The target was an HpcH/HpaI aldolase/citrate lyase domain-containing protein from Rhizobiaceae, possibly represented here by a single domain. Its binding site was a largely helical surface bordered by loops.

Target sequence: MFINREADLASDDNDILKGPSLRILLAITPSFEARDVAHAVDAIVVNDSGQPRKSSLEEGHGGIPHLAYLDNNPDNDALAAQLAVLMESLPQGIVLGNTRNGSDLQRLDTLLSAEEAIRQLPVGATAILAVMGDNPAGLLNAESFTGRTPRLKGLGCNTSALRRNGGAAGTPRLAADITLLAASHAGVPAFSWLEPDLSGKALAEACTRARQDGFTALVTSQPTQVAAILATRDSDAETP

Starting design, a helical minibinder of 77 residues: GSNKKELLKALEELKDKGATQEETKELFDSIEERYFDGNDPNDEEFDKDEEDFLKIIIKKIKAIFKKAKKKKKKKKK

This is the structural model for those sequences.
């Protein structure tokens, strides 16, 4: 018996962000249950930022891909230890926050290869989605990401994080544009985090703008934003 | 001696132990290309950050070999 769904074309391999339609990622903490929206999103990003876990291996994601958020850390021992914990849930990919340059990708690639070998997984199987538009260094080093690892499946920006990380208030448009150029140069999709406080018409306009700009995937930390992203995707299908 | 020379020696010894394992071969090749691709491996030292990182990688490779030994000994209690 076989199931012939769009999964044969849209989700092949580690290319989590590839597909003809806008991809939707929901970024949650480990204690959040995603049951109500899991059927509507293309992946869940689990952020386990040292909070006491209820269960980090919870199977409530309904078989959709899950990714683990790893915040970049200049302390190699801390980075390696955090990655080892995240790898226990066998994520399809790592979302690396605060990616400063291609050397960060190289280091993560090497750590992943070791973790995969320890777990008897195919080396190279775990994808990387790198958020470089969330810090000034990543934006200033936008050229450095191409060719560093075949694990790289997307480059992304997060302007609310950029503001927290010292980006000037006037740089969000520049950050988006640099991210789009970096992704095009590296030959990977570009993704963008939505501002968490958007709702209503402003949210719909932000989704439409991001798609028009060339972002092929949107990340939201707010389950209430998922419906607006879906509406943006469905609106394109209804346009003549 | 040079920390680059010491780390390369440690990697070569581990590489000899695991030469036939495909996943380990790719890892060793990647490390050599990324960290030992200099013209003179004897004259330069890794900075502290690079040295610490490579020591972590060596420790994880040793864990791979330990796991392989345990797999060969599949005695049940």
């Amino acid at each position: 018996m076989f199931i012939n769904r769009e999964a044969d074309l849209a989700s092949d391999d580690n290319d989590i962000l590839k597909g003809p339609s806008l991809r939707i990622l929901l970024a949650i903490t480990p204690s959040f249950e995603a049951r109500d929206v899991a059927h509507a999103v293309d992946a869940i990003v689990v952020n386990d930022s040292g909070q006491p876990r209820k269960s980090s291996l919870e199977e409530g994601h309904g078989g959709i891909p899950h990714l683990a958020y790893l915040d970049n850390n200049p302390d190699n021992d801390a980075l390696a230890a955090q990655l080892a914990v995240l790898m226990e849930s066998l994520p399809q990919g790592i979302v690396l926050g605060n990616t400063r340059n291609g050397s960060d990708l190289q280091r993560l690639d090497t750590l992943l290869s070791a973790e995969e070998a320890i777990r008897q997984l195919p080396v190279g199987a775990t994808a990387i989605l790198a958020v470089m538009g969330d810090n000034p260094a990543g934006l200033l080093n936008a050229e450095s990401f191409t060719g560093r690892t075949p694990r790289l499946k997307g480059l992304g920006c997060n302007t609310s994080a950029l503001r927290r990380n010292g980006g000037a208030a006037g740089t969000p448009r520049l950050a988006a544009d640099i991210t789009l150029l970096a992704a095009s140069h590296a030959g990977v999709p570009a993704f963008s985090w939505l501002e968490p406080d958007l709702s209503g018409k402003a949210l719909a306009e932000a989704c439409t703008r991001a798609r028009q700009d060339g972002f092929t995937a949107l990340v939201t930390s707010q389950p209430t934003q998922v419906a607006a992203i879906l509406a943006t995707r469905d609106s394109d299908a209804e346009t003549p | 001696g040079s920390n680059k020379k010491e780390l390369l020696k440690a990697l070569e010894e581990l590489k000899d132990k695991g030469a036939t394992q495909e996943e380990t071969k790719e890892l060793f090749d990647s490390i050599e290309e990324r960290y030992f691709d200099g013209n003179d491996p004897n004259d330069e030292e890794f900075d502290k950050d690079e040295e610490d990182f490579l020591k972590i990688i060596i420790k994880k490779i040793k864990a791979i070999f330990k796991k392989a030994k345990k797999k060969k000994k599949k005695k049940k209690k």

The site took in the target's helical residues around Asn76 and Asp77, the helix from Gln106 to Ile118, the following loop through Val123, and a loop at Arg148. All structures and outcomes below were computed predictions rather than laboratory measurements.

## Round 1: Position 60

Mutating lysine 60 to glutamate brought a large loss in predicted binding compared with the starting design. On the binder's third helix, Lys60 had rested against the target's Ala114 and formed a salt bridge with its Glu115. The mutant could not be placed reliably, plausibly because the new negative charge repelled Glu115. It was discarded.

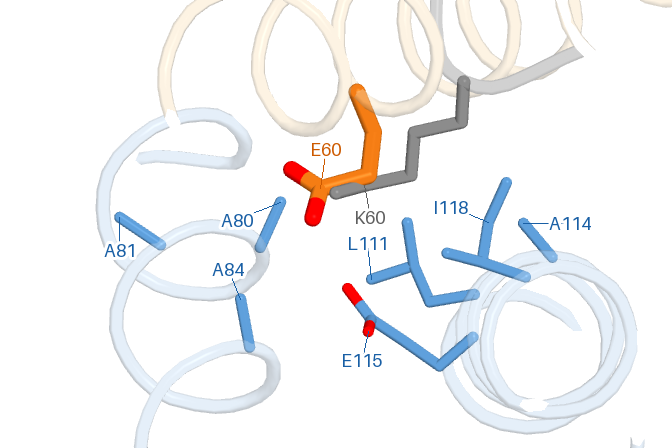
Lysine 60 to glutamate, with the old side chain in gray, the new one in orange and target residues, including Ala114, Glu115 and Ile118, in blue. In every panel, a dashed line is a polar contact in that particular model; the text follows the consensus of the predictions, so the two can differ.

## Round 2: Positions 35 and 49

Tyrosine 35 to methionine with aspartate 49 to serine was predicted to render the binder far less potent. Asp49, on the third helix, had hydrogen-bonded to the target's Asn76 and paired with its Arg107, while Tyr35, on the second, only grazed Arg107 and Thr110. No dependable binding arrangement emerged. Losing the aspartate was the likelier cause, though neither mutation was tested alone, and both were dropped.

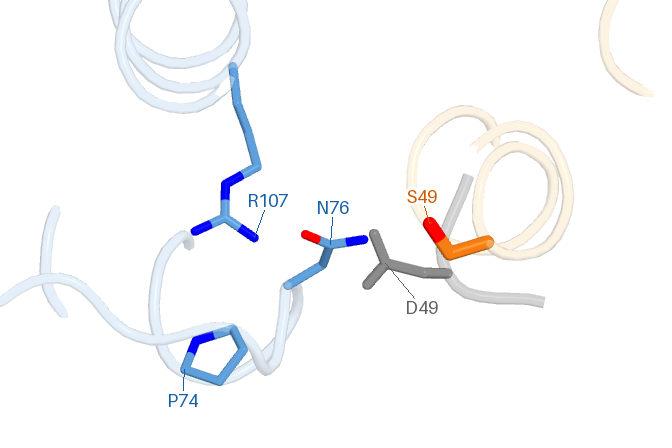
Aspartate 49 to serine beside the target's Pro74, Asn76 and Arg107.

## Round 3: Position 26

With glutamate 26 mutated to lysine, modelled binding improved. On the second helix, Glu26 had hardly reached the target's Val123, whereas lysine lay against it. The binder's Glu23 also gained contact with the target's Pro122 and a hydrogen bond to the Val123 backbone. Lysine's long hydrocarbon stem probably suited the valine, and its charge may have steadied Glu23. This became the best design so far.

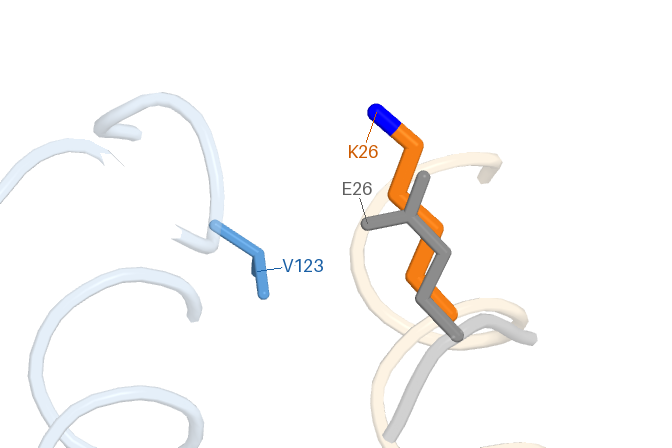
Glutamate 26 to lysine beside the target's Val123.

## Round 4: Positions 11 and 52

The variant combining leucine 11 to phenylalanine and aspartate 52 to asparagine had higher predicted affinity than the best design so far. Position 11, on the first helix, made no lasting target contact before or after. Asp52, on the third, had made none either, but asparagine hydrogen-bonded to the target's Asn76 and Asp77. An amide can donate hydrogen bonds to a carboxylate that would repel aspartate, which offered a likely explanation, although Phe11 may have contributed. Both mutations were carried forward.

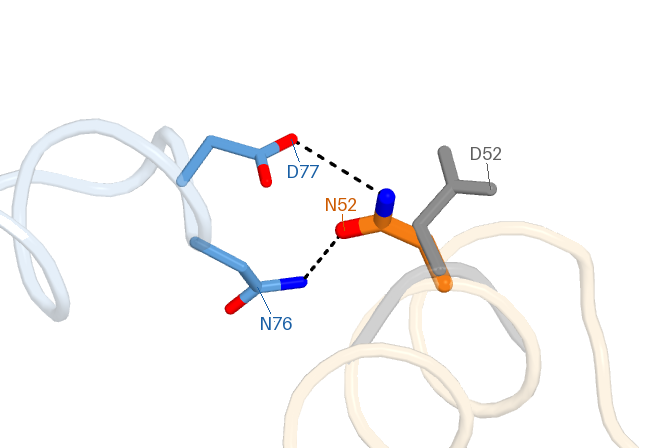
Aspartate 52 to asparagine beside the target's Asn76 and Asp77.

## Round 5: Positions 22 and 71

Glutamate 22 to arginine with lysine 71 to glutamine made little difference to how well the design was expected to bind. Position 22 stayed out of the interface, and glutamine, also a hydrogen-bond donor, reproduced the bond from Lys71 to the target's Gln120. The binder's Lys67 lost contact with the target's Ile118 at no evident cost. Neither mutation was kept.

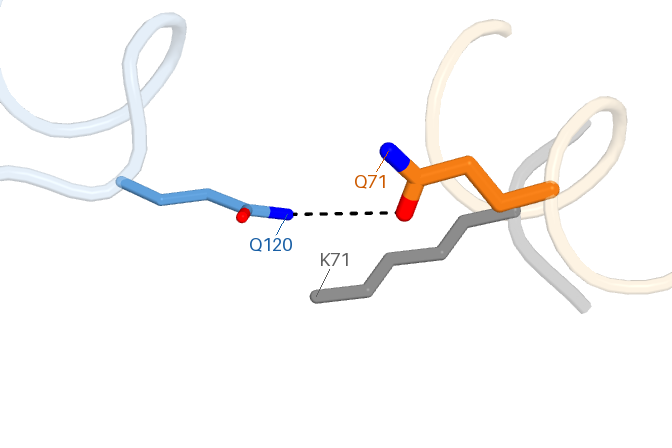
Lysine 71 to glutamine beside the target's Gln120.

## Round 6: Positions 52 and 64

Introduced together, asparagine 52 to serine and isoleucine 64 to alanine compromised predicted affinity. Serine gave up the hydrogen bonds to the target's Asn76 and Asp77. Further along the third helix, Ile64 had covered the target's Ala117 and Ile118, but alanine reached only Ile118. The binder's Lys26 and Arg34 also lost their packing against the target's Val123 and Asp109, respectively. Either shortened side chain could have been responsible, and the pair was rejected.

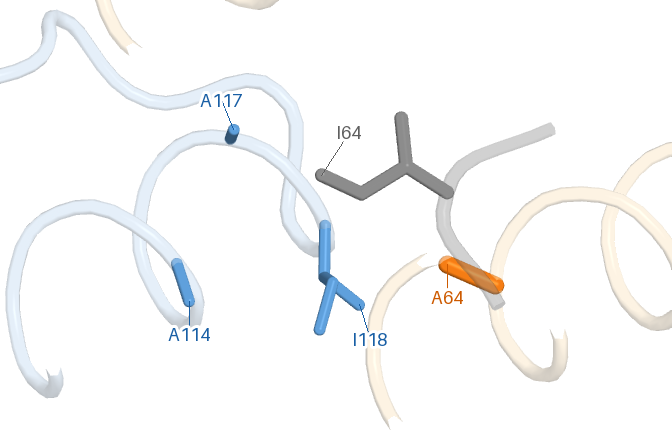
Isoleucine 64 to alanine beside the target's Ala114, Ala117 and Ile118.

## Round 7: Positions 23 and 64

For glutamate 23 to methionine with isoleucine 64 to leucine, the computed verdict was a loss. Methionine exchanged contacts with the target's Pro122 and Val123 for Ala117, Gln120 and Leu121, forfeiting the hydrogen bond to the Val123 backbone. Leucine kept isoleucine's partners. The missing polar anchor seemed the more probable cause, though leucine's different branching could also have mattered. Neither was retained.

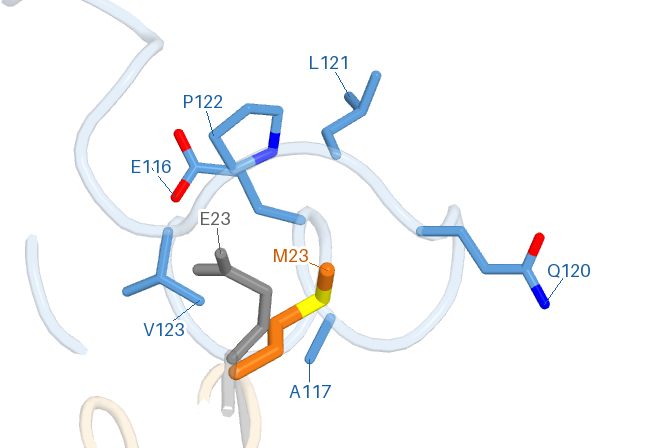
Glutamate 23 to methionine beside the target's Ala117, Gln120, Leu121, Pro122 and Val123.

## Round 8: Positions 34 and 56

Arginine 34 to tyrosine with isoleucine 56 to asparagine was expected to leave the binder much less potent. From the second helix, Arg34 had lain against the target's Gln106 and Asp109, formed a salt bridge with Asp109, and hydrogen-bonded to Thr110 and the Arg148 backbone. From the third, Ile56 had covered the target's Asn76 and Asp77. Removing both a positive charge and a nonpolar surface may explain why no credible complex was found. The pair was discarded.

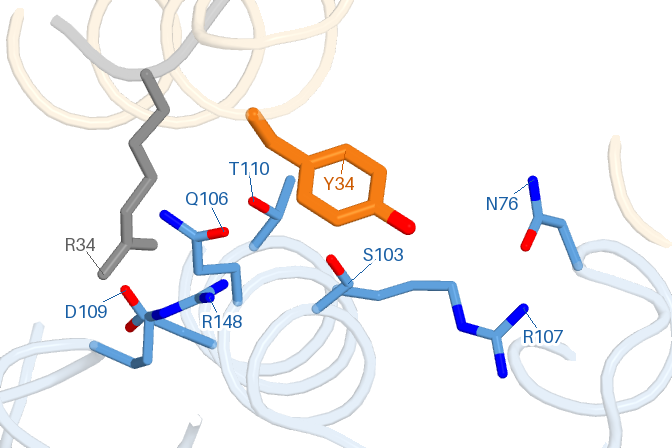
Arginine 34 to tyrosine beside the target's Gln106, Asp109, Thr110 and Arg148.

## Round 9: Positions 34 and 53

Under arginine 34 to threonine and phenylalanine 53 to valine, predicted binding was severely impaired. Threonine kept only the contact with the target's Gln106. Phe53, on the third helix, had spanned the target's Asn76, Arg107, Thr110 and Leu111, but valine no longer reached Thr110 or Leu111. Contacts elsewhere were reshuffled, with some packing gained and hydrogen bonds to the target's Asp77 and Gln120 lost. Both replacements were probably too small, and neither was kept.

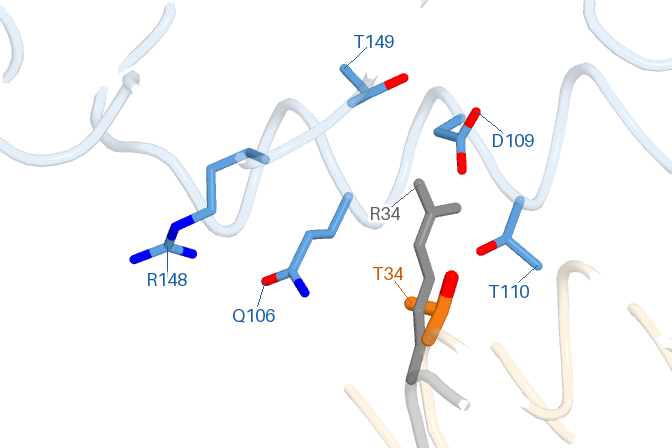
Arginine 34 to threonine beside the target's Gln106, Asp109, Thr110 and Arg148.

## Round 10: Position 7

The leucine 7 to alanine variant had far lower computed affinity than the best design so far. Neither residue engaged the target from this first-helix position, yet the binder's Arg34 lost its bond to the target's Arg148, and its Lys67 came away from Ile118. Leucine may have supported the binder's own fold, so that trimming it disturbed the interface indirectly. Leu7 stayed.

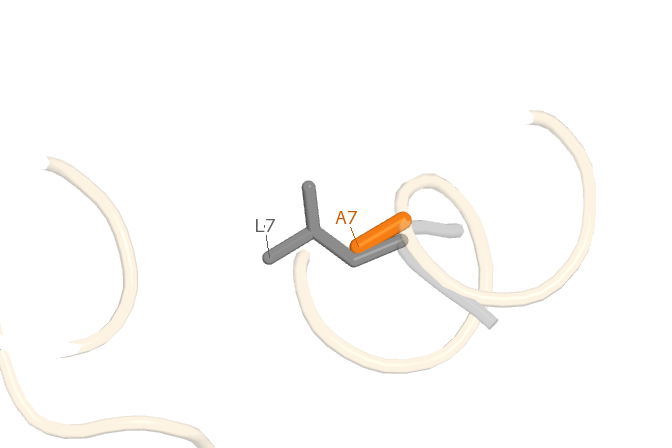
Leucine 7 to alanine, with no target residue near enough to draw.

## Round 11: Positions 35 and 52

Tyrosine 35 to phenylalanine with asparagine 52 to glutamate was predicted to make the design bind worse. Phenylalanine lost tyrosine's glancing contacts with the target's Gln106, Arg107 and Thr110. Glutamate merely brushed the target's Asn76, surrendering asparagine's hydrogen bonds and returning a negative charge near Asp77. This again suggested a preference for a neutral amide, without isolating it. Both mutations were dropped.

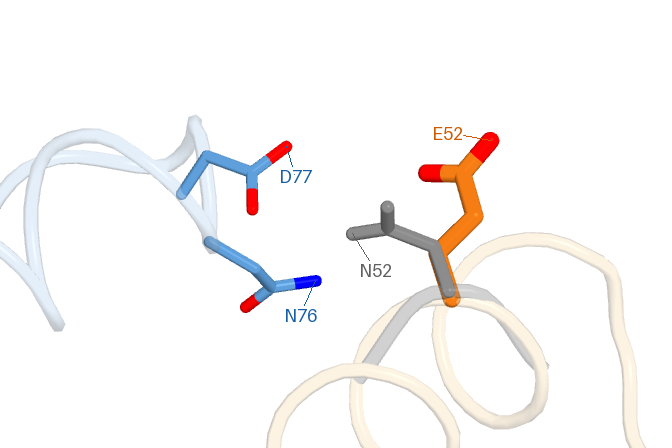
Asparagine 52 to glutamate beside the target's Asn76 and Asp77.

## Round 12: Positions 57 and 64

Placed in the third helix, isoleucine 57 to tyrosine and isoleucine 64 to phenylalanine sharply reduced modelled affinity. Ile57 had nestled against the target's Thr110 and Leu111, and Ile64 against its Ala117 and Ile118. The mutant's position on the target was uncertain, perhaps because one or both rings were too bulky to fit between the helices. The isoleucines remained.

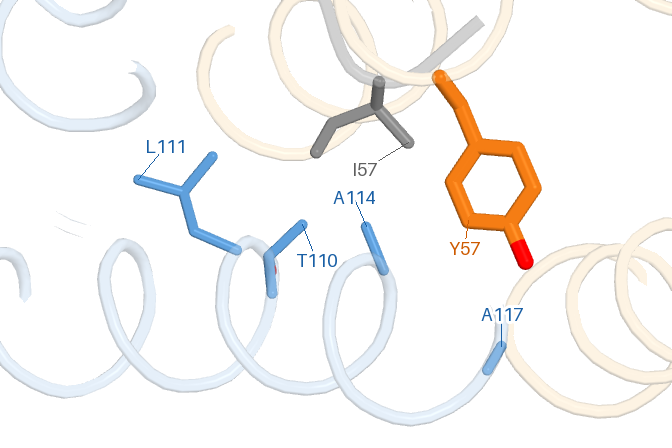
Isoleucine 57 to tyrosine beside the target's Thr110, Leu111, Ala114 and Ala117.

## Round 13: Positions 8 and 67

Leucine 8 to lysine with lysine 67 to alanine yielded a gain in predicted binding. Position 8, on the first helix, had no persistent target contact in either form. Lys67 had leaned on the target's Ile118, whereas Ala67 hydrogen-bonded through its backbone to the target's Gln120, and the binder's Ala63 now met Ile118. The smaller side chain may have let the third helix settle closer, although a contribution from Lys8 could not be excluded. Both mutations entered the best design so far.

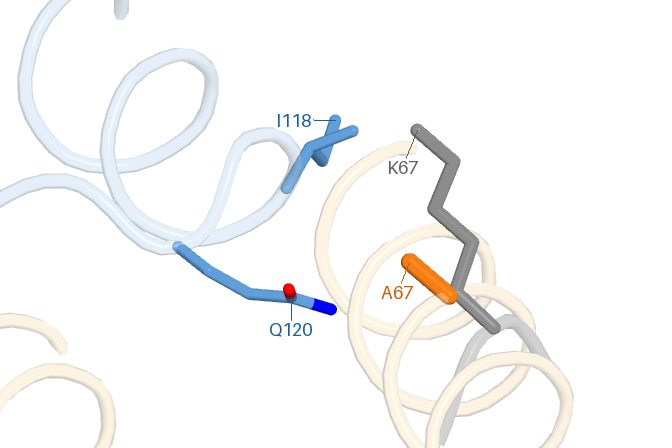
Lysine 67 to alanine beside the target's Ile118 and Gln120.

## Round 14: Positions 56 and 71

Isoleucine 56 to alanine with lysine 71 to glycine was predicted to make the binder far weaker. Alanine only skimmed the target's Asn76 and Asp77, and glycine lost lysine's contact with Gln120. Hydrogen bonds from the binder's Arg34 and Asp49 to the target's Thr110 and Asn76 also disappeared. New contacts, including a salt bridge from the binder's Lys59 to Asp77, apparently could not compensate, and glycine may have loosened the helix. The pair was rejected.

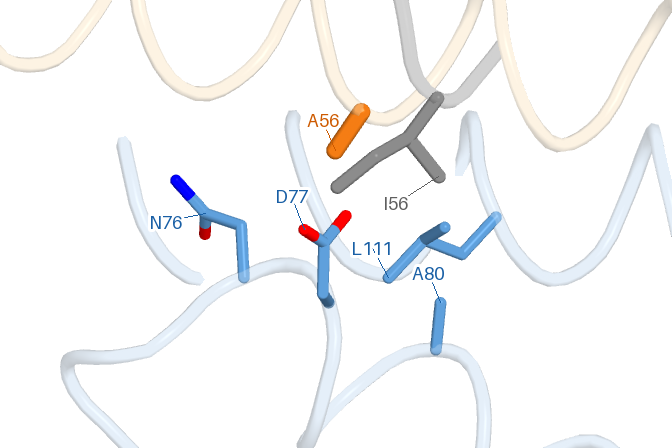
Isoleucine 56 to alanine beside the target's Asn76, Asp77, Ala80 and Leu111.

## Round 15: Positions 12 and 15

With glutamate 12 to lysine and lysine 15 to alanine, computed binding was greatly impaired. Neither first-helix position held the target before or after, but the binder shifted and its Ala63 left the target's Ile118. Direct contacts did not explain this result. Neither mutation was carried forward.

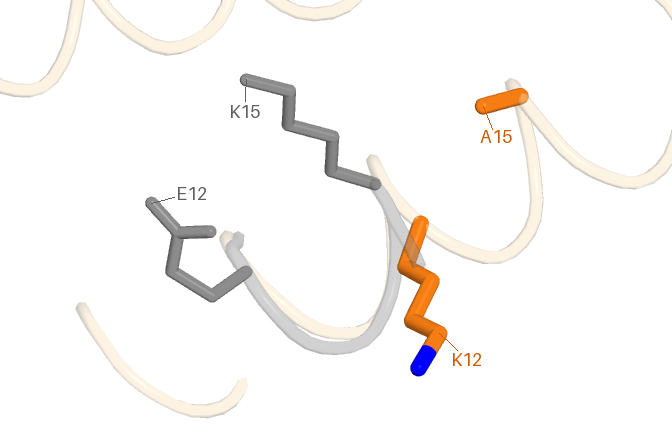
Glutamate 12 to lysine and lysine 15 to alanine, with the old binder overlaid on the new pose and no target residue near enough to draw.

## Round 16: Positions 4 and 64

The variant with lysine 4 to methionine and isoleucine 64 to alanine fell far below the best design so far in predicted affinity. Position 4 remained outside the interface, and this time Ala64 still touched the target's Ala117 and Ile118. However, the binder's Glu23 lost its packing against the target's Val123, and its Arg34 no longer bonded to Arg148. Alanine presumably buried less surface, but the contacts only partly explained so large a drop. The variant was set aside.

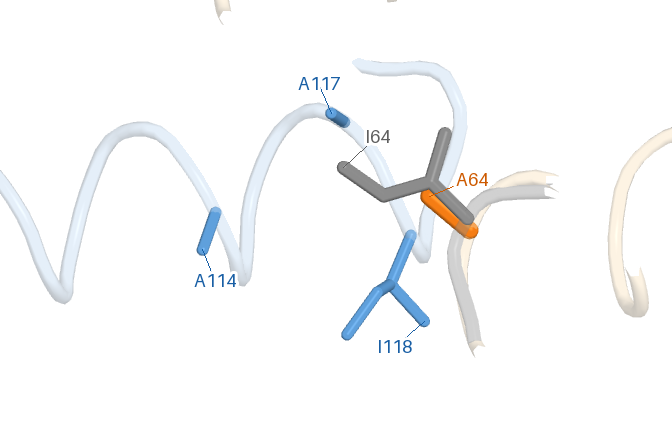
Isoleucine 64 to alanine alongside the target's Ala114, Ala117 and Ile118.

## Round 17: Positions 31 and 60

Introduced together, isoleucine 31 to valine and lysine 60 to leucine roughly conserved predicted affinity. Position 31, on the second helix, still grazed the target's Thr110. Leucine kept lysine's contacts with the target's Ala114 and Ile118 but lacked the salt bridge to Glu115, and the binder's Ile57 lost contact with Leu111. The bridge thus appeared replaceable, suggesting that glutamate had fared badly here in round 1 mainly through its negative charge. Neither mutation was adopted.

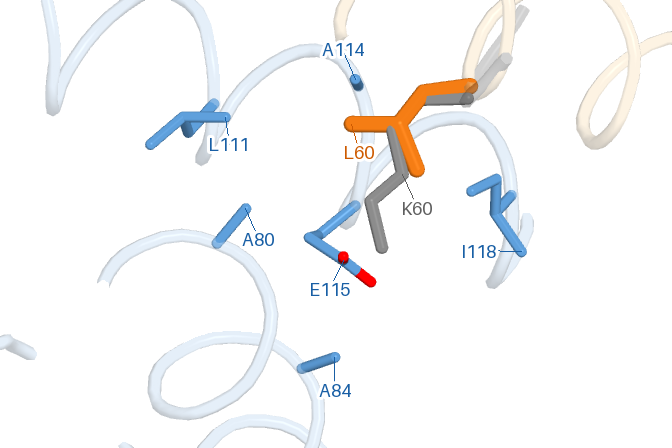
Lysine 60 to leucine beside the target's Leu111, Ala114, Glu115 and Ile118.

## The resulting design

The best design overall came from round 13, with a confidently modelled interface and far better predicted binding than the start. It carried leucine 8 to lysine, leucine 11 to phenylalanine, glutamate 26 to lysine, aspartate 52 to asparagine and lysine 67 to alanine.

Final sequence: GSNKKELKKAFEELKDKGATQEETKKLFDSIEERYFDGNDPNDEEFDKDEENFLKIIIKKIKAIFKAAKKKKKKKKK

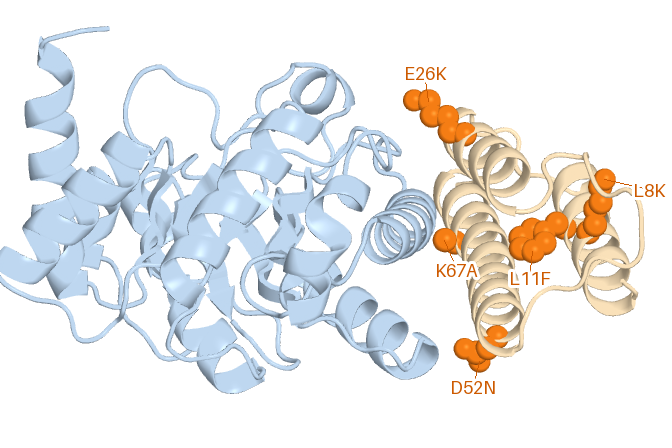
The final complex, with the target in pale blue, the binder in pale orange and side chains that differ from the start as orange spheres.

## What this target wanted

The predictions favored a nonpolar face formed by the binder's Leu27, Phe53, Ile56, Ile57 and Ile64, covering the target's Asn76 and Asp77 and its helix from Arg107 to Ile118. Variants that shrank positions 53, 56 or 64, or put rings at 57 and 64, fared worse, although each carried paired mutations. Position 60 accepted lysine or leucine, both able to lie against the target's Ala114 and Ile118.

Around that face, the predictions favored arginine at binder position 34 for the target's Asp109, Thr110 and Arg148, aspartate at 49 for its Asn76, and asparagine at 52 for its Asn76 and Asp77. The binder's Glu23 and Lys26 suited the target's Val123 loop, while a small residue at 67 and lysine or glutamine at 71 suited its Gln120.

They disfavored acidic side chains at binder positions 52 and 60, near the target's own carboxylates. They also argued against treating the first helix as freely changeable, since trimming Leu7 or altering Glu12 and Lys15 together greatly weakened predicted binding from outside the interface.